Nanobody changes against a Death-on-curing family protein

A glutamine in a surface loop, its amide able both to give and to accept hydrogen bonds, was the most distinctive residue of this site. The target was a Death-on-curing family protein from Actinomycetota, and the binder was a 116-residue nanobody. Nothing was measured in a lab: every structure and every outcome was computed.

Target: MTRGRTVYVTLDQWIYVAAEVLGADAATIRRTANLNLIDSALHAPAAGFGEQDLYPDLITQAAVLCWHLVNNHGLPDGNKRCAFVATVVFLRRNNVEWIAPGTDDAVTTMVAVAAKQLDITGLAGWIRSHTT

Starting binder: QVQLVESGGGLVQPRGSLRLSCAASGFTFSKYVMSWYRQAPGKEREMVSTITPIGSGTNYSDSVKGRFTISRDNAKNTVYLHMNSLKPEDTAVYYCNAVNDKDNPWGQGTQVTVSS

Predicted complex (target, then binder):
């Protein structure tokens, strides 16, 4: 899935990520996930209005992806972990080097996203601080 | 145990400035996302601003963007809210809160009153 030069995470790629993160096979992920909600989150970064992209900046797109994967509740459990890993995959597929945060930093940040206390702007700033 | 103590509120004229402080104790402050909330009379408590553990990410409600700045000093276990260009609608009790601990109490808050 590509729009302009950005490479987006596909539903099949997300299923692979979720299987690895949760220690399940792809059939189990397909059975337990709300794939419509996941697919909606995967398309959110590429959203546009007319010919104009809503999120032209790559790091903001990563934050949009992460925020929607956390908050769309496509899985009964593990949304934060899967969203975090999918976000790293998105960055790497777009040739952005990721610098792993400390575990406590990542945990509290993802919790704040799930509580809707950290929005896309704040999350983008955090993600940017972990890229080169 | 966990304590959050807000200070720095007061009476100020429109277009004035205040700096609020929130002193934290009883937990490892530097590992937590911190937020400021406010509650005006007759209204529900609303989020004002949030800051990540090292300060790399911040966000603000639309009503305060460009006027308020959140910051933190992890050596002092303190989060700040610098309020500029204050308006009467900013009148509220301001509270800080640590994200991640479901048992974190709210403090007493600090009153900010903006009136001519």
């Amino acid at each position: 899935m590509t729009r302009g030069r950005t490479v987006y995470v596909t539903l099949d790629q997300w299923i692979y990520v979720a299987a690895e993160v949760l220690g399940a096979d792809a059939a189990t992920i397909r059975r337990t996930a709300n794939l419509n909600l996941i697919d909606s989150a995967l398309h959110a970064p590429a959203a546009g209005f007319g010919e104009q992209d809503l999120y032209p900046d790559l790091i903001t797109q990563a934050a949009v992806l992460c925020w929607h994967l956390v908050n769309n509740h496509g899985l009964p459990d593990g949304n934060k972990r899967c969203a975090f890993v999918a976000t790293v995959v998105f960055l790497r597929r777009n040739n952005v080097e990721w610098i792993a945060p400390g575990t406590d930093d990542a945990v509290t940040t993802m919790v704040a996203v799930a509580a809707k206390q950290l929005d896309i702007t704040g999350l983008a700033g955090w993600i940017r601080s972990h890229t080169t | 145990q966990v304590q959050l103590v807000e200070s720095g509120g007061g009476l100020v004229q429109p277009r004035g400035s205040l700096r609020l402080s929130c002193a934290a104790s009883g937990f490892t402050f530097s590992k937590y996302v911190m937020s400021w909330y406010r509650q005006a009379p007759g209204k529900e408590r609303e989020m004002v601003s949030t800051i990540t553990p090292i300060g790399s990410g911040t966000n603000y409600s639309d009503s305060v963007k460009g006027r308020f700045t959140i910051s933190r000093d992890n050596a002092k276990n303190t989060v700040y809210l610098h309020m500029n260009s204050l308006k009467p609608e900013d009148t509220a009790v301001y509270y800080c809160n640590a994200v991640n601990d479901k048992d974190n109490p709210w403090g007493q808050g600090t009153q900010v009153t903006v009136s001519s």

Numbering ran sequentially along each chain, without an antibody scheme. The site comprised the target's Q117–D119 loop and the helical stretches on either side, D104–A112 and T121–S129. Every change was made in the binder, on the parent, meaning the best design up to that point.

Mutant 1. Incorporating T to S at position 50, in CDR2, was predicted to reduce affinity sharply. The parent's T50 hydrogen-bonded to the backbone of target Q117 and rested against Q117 and L118. Serine kept the hydroxyl but lacked the methyl, and the mutant could not be placed reliably on the target. The methyl may have filled space or held the hydroxyl in position.

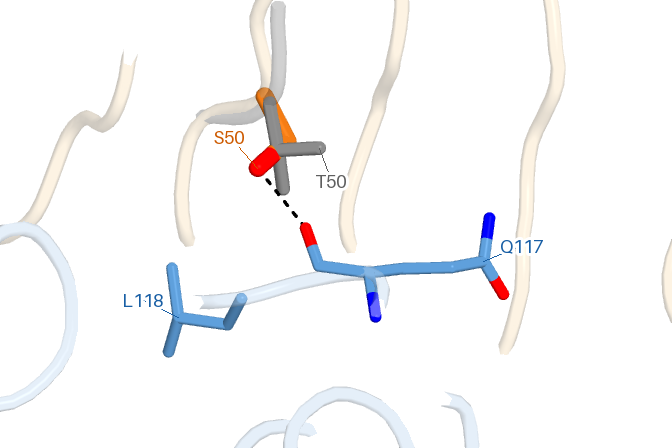
T to S at position 50 beside target Q117 and L118, with the old side chain gray, the new one orange and target residues blue. Each close-up shows one of several predicted models, with close polar atoms joined by dashes; the discussion ignores those that don't recur across predictions.

Mutant 2. Binding was evaluated for T to M at position 50, which hurt it badly in the prediction. No dependable complex emerged. Methionine had no hydroxyl to offer the backbone of target Q117, and its length may have crowded the loop.

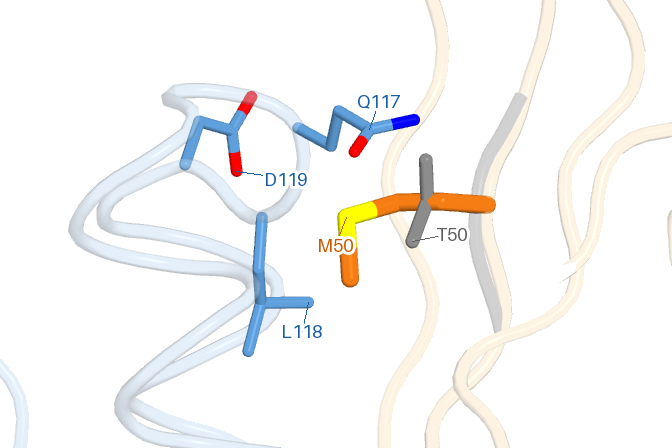
T to M at position 50, laid onto the parent's pose, near target Q117, L118 and D119.

Mutant 3. The binder was modified by V to Y at position 33 and N to Y at position 100, and its predicted affinity fell steeply. In the parent, V33 of CDR1 sat against target T108 and A112, with a backbone hydrogen bond to T108, while N100 of CDR3 only grazed target T108 and V111. The mutant's placement was uncertain. Either ring might have been too bulky for this helix face.

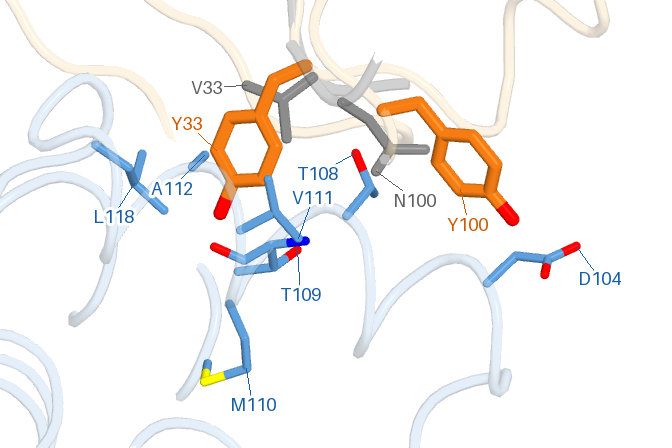
V to Y at position 33 and N to Y at position 100, laid onto the parent's pose, near target T108, V111 and A112.

Mutant 4. Pairing S to A at position 56 with V to Q at position 99 was a large loss for predicted binding. The first change removed the CDR2 hydroxyl that bonded to target S129. The second put a longer, polar side chain where CDR3 had met the nonpolar target residues V111 and A112. The complex was too uncertain to read, and neither change could be singled out.

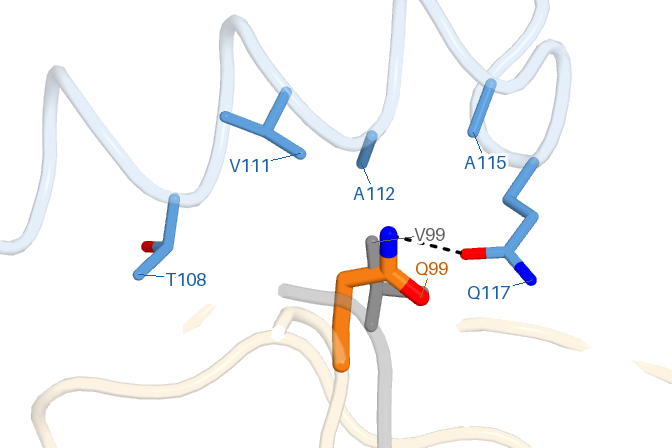
V to Q at position 99 near target V111, A112 and Q117.

Mutant 5. Incorporating V to F at position 33 was predicted to reduce affinity greatly. No trustworthy arrangement replaced the fit of valine against target T108 and A112. Since phenylalanine was also nonpolar, size or shape seemed the likely problem.

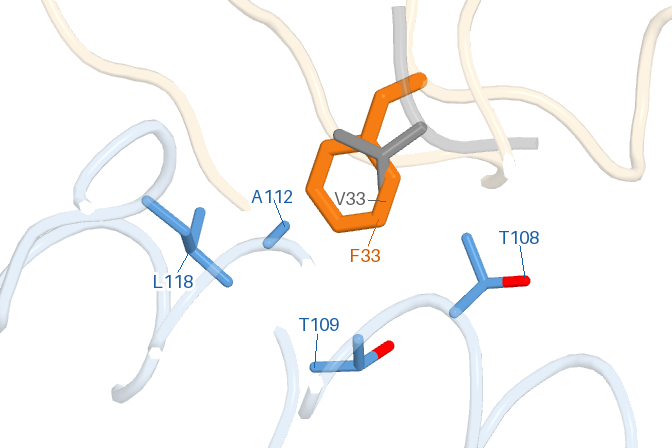
V to F at position 33 near target T108, T109, A112 and L118.

Mutant 6. Binding was evaluated for K to S at position 31 with G to A at position 57, which together hurt it severely in the model. K31 of CDR1 had formed a salt bridge with target D104, and G57 of CDR2 had skimmed target G122, G125 and W126. The mutant had no well-defined position on the target. The lost charge, an added methyl in a close approach, or both could have been responsible.

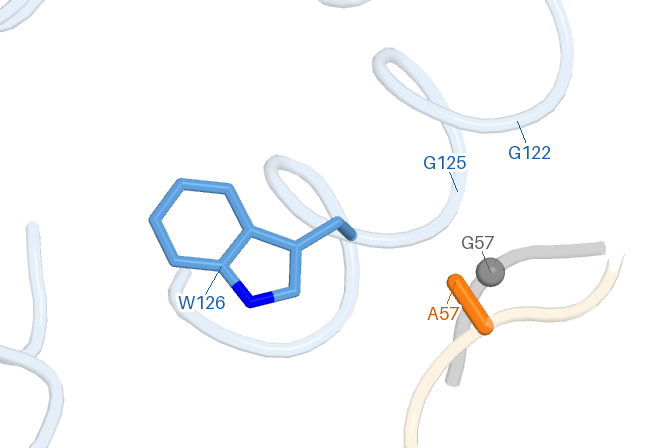
G to A at position 57 near target G122, G125 and W126.

Mutant 7. With V to Y at position 33 alone, computed affinity fell far below the parent's. Again no reliable complex formed, so this change was enough to account for mutant 3. Like phenylalanine, tyrosine probably overfilled the space beside target T108 and A112.

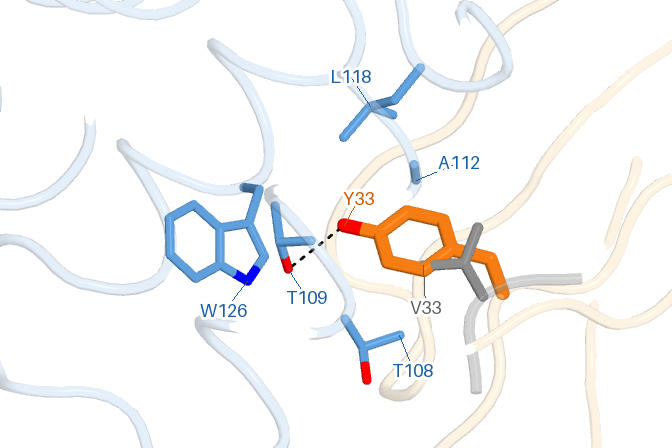
V to Y at position 33 near target T108, A112, L118 and W126.

Mutant 8. Combining Y to S at position 32 with T to F at position 50 was a heavy loss for modelled binding. Y32 of CDR1 had only brushed target T108, though it may have supported its own loop. Phenylalanine replaced the hydroxyl bonded to target Q117 with a large ring. The mutant's placement was unresolved, as was each change's share.

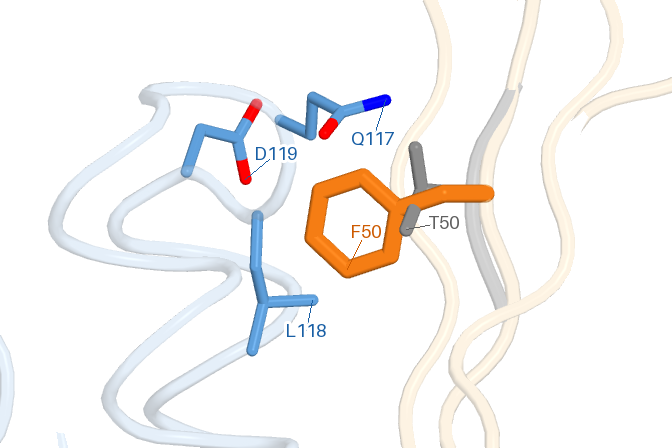
T to F at position 50, laid onto the parent's pose, near target Q117, L118 and D119.

Mutant 9. Incorporating K to N at position 31 was predicted to boost affinity. Asparagine gave up the salt bridge but stayed against target D104, and a backbone hydrogen bond to target T108 appeared. Elsewhere, the binder's framework Y37 lost its hydrogen bond and contact with target Q117, and binder N59 lost its bond to that residue's backbone. These contacts did not readily explain the gain, but the salt bridge appeared dispensable. This mutant became the parent.

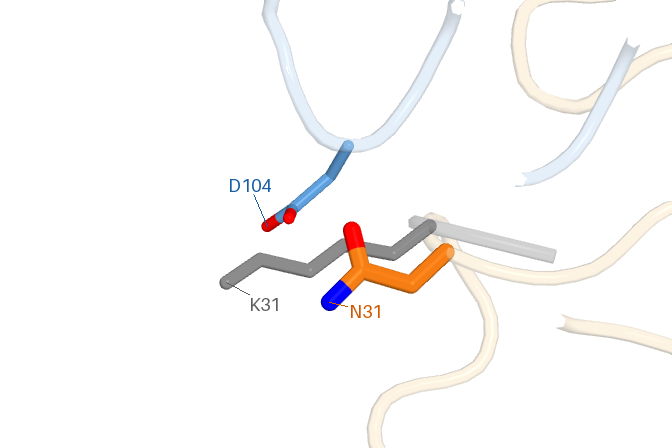
K to N at position 31 beside target D104.

Mutant 10. Binding was evaluated for N to K at position 31 with P to I at position 53, which together helped it in the prediction. Lysine restored the salt bridge to target D104 in place of the backbone bond to T108. In CDR2, proline had touched only target T108, whereas isoleucine also reached D104 and D105. Binder Y37 regained contact with target Q117.

With lysine back, this mutant differed from the starting binder only at position 53, and its predicted binding was far better than the start's. That comparison isolated isoleucine, which probably helped by covering more of the helix. This mutant became the parent.

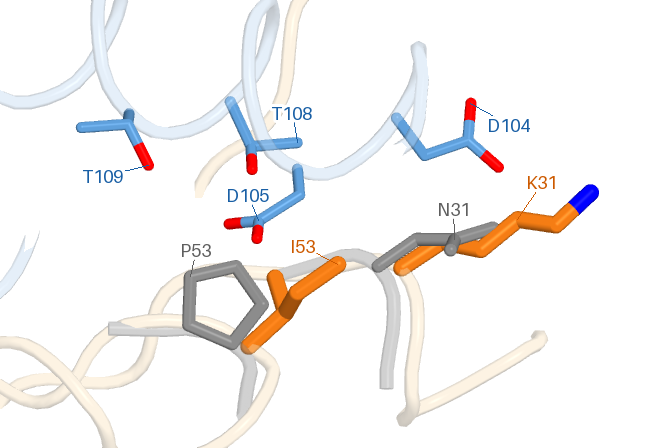
P to I at position 53 and N to K at position 31 near target D104, D105, T108 and T109.

Mutant 11. The binder was modified by N to Y at position 100, and its expected affinity dropped sharply. Where asparagine had grazed target T108 and V111, tyrosine lay against T108, but binder D101 lost its contact with target V107. Binder Y37 traded close contact with target Q117 for a hydrogen bond. The ring may have gained its own contact by displacing CDR3.

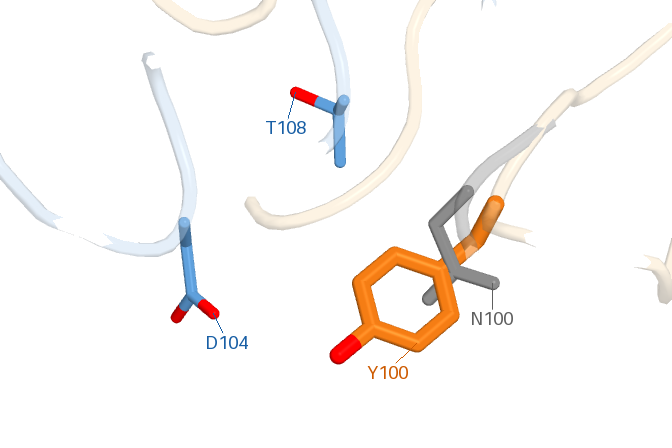
N to Y at position 100 near target D104 and T108.

Mutant 12. Pairing S to V at position 56 with G to A at position 57 was a large loss for predicted binding. Valine could not keep the hydrogen bond to target S129 and scarcely reached it. Binder A57 and I54 both came up against target W126, yet this added nonpolar contact did not compensate. The missing hydroxyl and the loss of glycine's flexibility were both plausible causes.

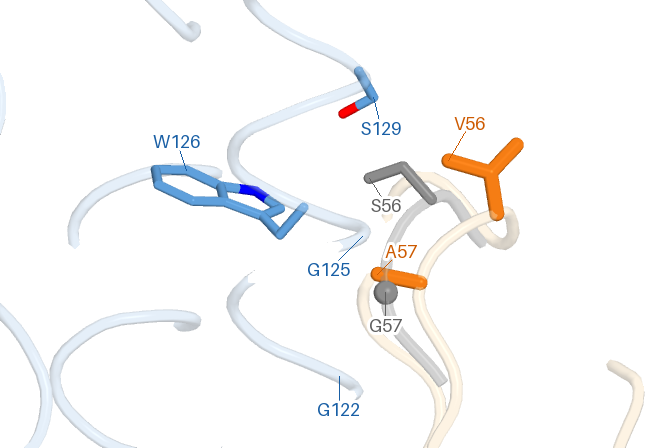
S to V at position 56 and G to A at position 57 near target G122, G125, W126 and S129.

Mutant 13. Incorporating T to V at position 50 was predicted to reduce affinity. Valine kept threonine's shape and its contact with target Q117, but not the hydrogen bond to that backbone. Binder S35 also lost its bond to Q117, Y37 swapped close contact there for a hydrogen bond, and I53 left target D104. Taken with serine and methionine, this suggested that the position needed both the hydroxyl and the compact branched shape.

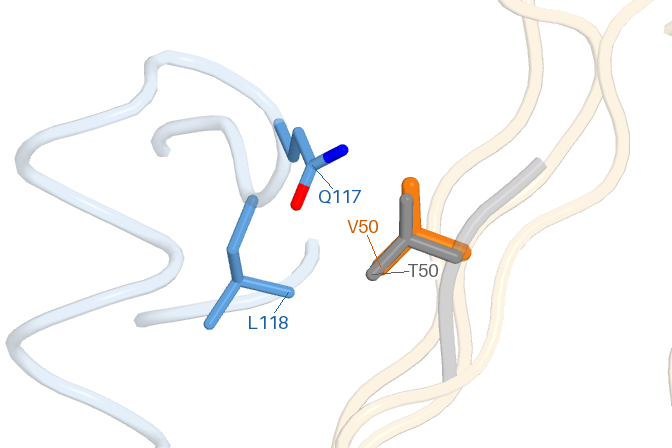
T to V at position 50 beside target Q117 and L118.

Mutant 14. Binding was evaluated for V to H at position 33, which hurt it greatly in the model. Valine had still been seated on target T108 and A112, and histidine yielded no dependable complex. Every ring tried here, polar or not, had fared alike, which pointed to limited room.

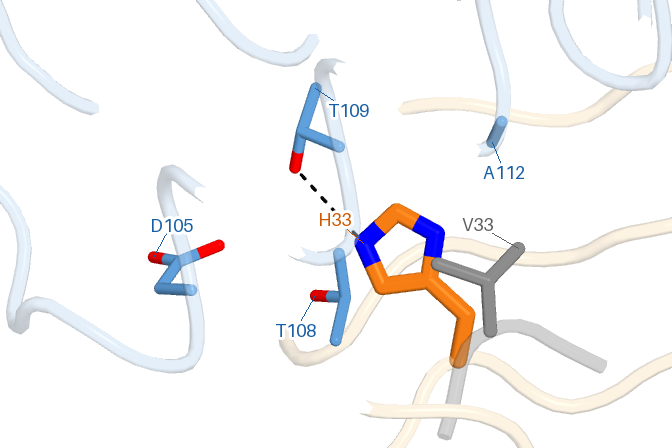
V to H at position 33 near target D105, T108, T109 and A112.

Mutant 15. With N to H at position 59, in CDR2, predicted affinity fell steeply. Asparagine had hydrogen-bonded to the backbone of target Q117 and D119. Histidine still lay against L118 and D119 and bonded to D119, but the backbone bonds were gone, as was the contact of binder Y37 with target Q117. The amide's geometry probably suited the loop's main chain better than the ring's.

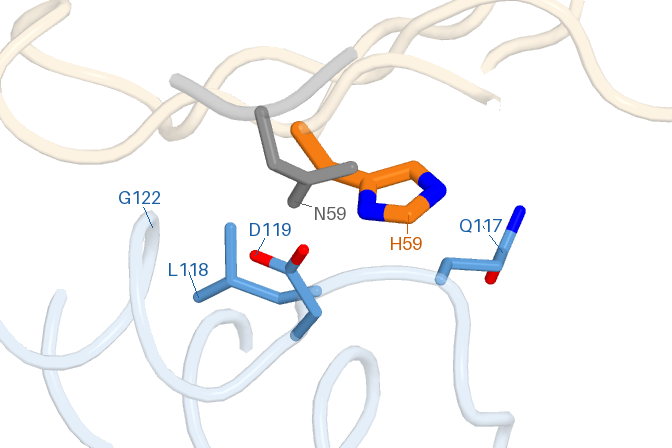
N to H at position 59 near target Q117, L118 and D119.

Mutant 16. S to A at position 35, in CDR1, was a loss for computed binding. Serine had hydrogen-bonded to target Q117, which alanine hardly touched. Binder Y37 again exchanged close contact with Q117 for a hydrogen bond, apparently without making up for the missing hydroxyl.

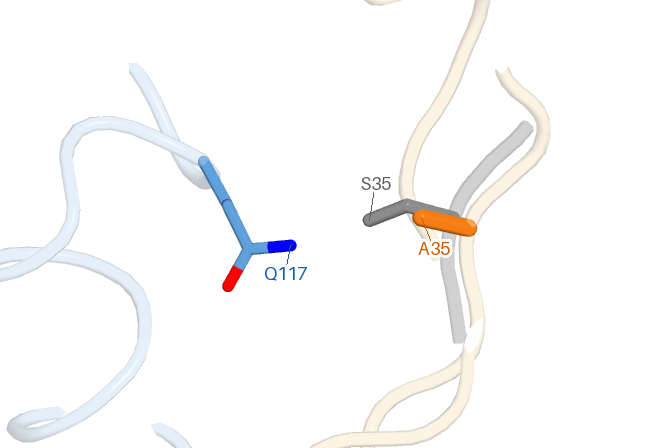
S to A at position 35 beside target Q117.

Mutant 17. Incorporating T to N at position 52, in CDR2, was predicted to reduce affinity severely. Threonine had nestled against target L118 and W126, and the mutant could not be positioned with confidence. A more polar amide, lacking the methyl, probably suited that hydrophobic patch poorly.

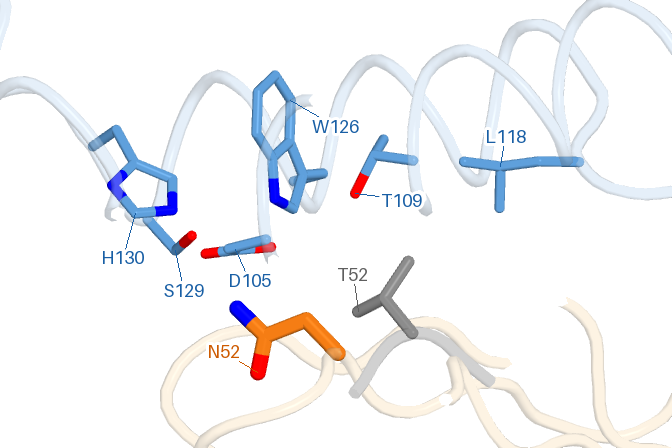
T to N at position 52 near target L118, W126 and S129.

The best design overall was mutant 10, the starting binder with P to I at position 53. Its interface was predicted with confidence.

Final binder: QVQLVESGGGLVQPRGSLRLSCAASGFTFSKYVMSWYRQAPGKEREMVSTITIIGSGTNYSDSVKGRFTISRDNAKNTVYLHMNSLKPEDTAVYYCNAVNDKDNPWGQGTQVTVSS

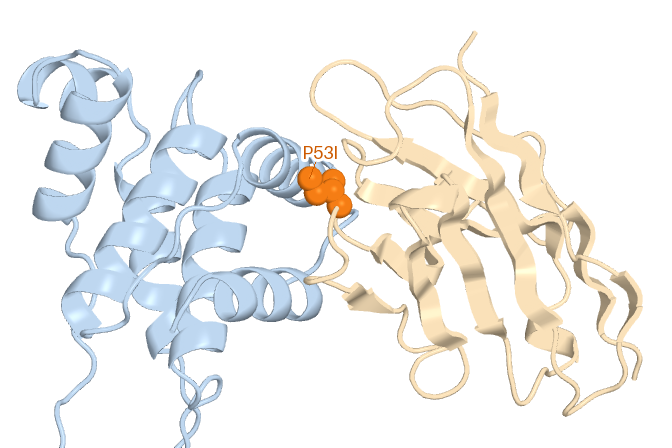
The final complex, with the target pale blue, the binder pale orange and the side chain that differs from the start, I53, as orange spheres.

The predictions favored compact polar side chains around the target's Q117–D119 loop. Binder S35 and N97 bonded to Q117, T50 and N59 bonded to the loop's backbone, and Y37 lay alongside, although N97 and Y37 were never varied. On the helix around target T108, the predictions favored a small nonpolar V33 and a branched hydrophobic I53, with either lysine or asparagine workable at binder position 31 opposite target D104. Binder T52 suited target L118 and W126. Binder S56, bonded to target S129, and its neighbor G57 seemed worth keeping, though they were changed only in pairs.

The changes to avoid, by these predictions, were rings at binder positions 33 and 100, histidine at 59, asparagine at 52, alanine at 35, and any of the tested replacements for T50.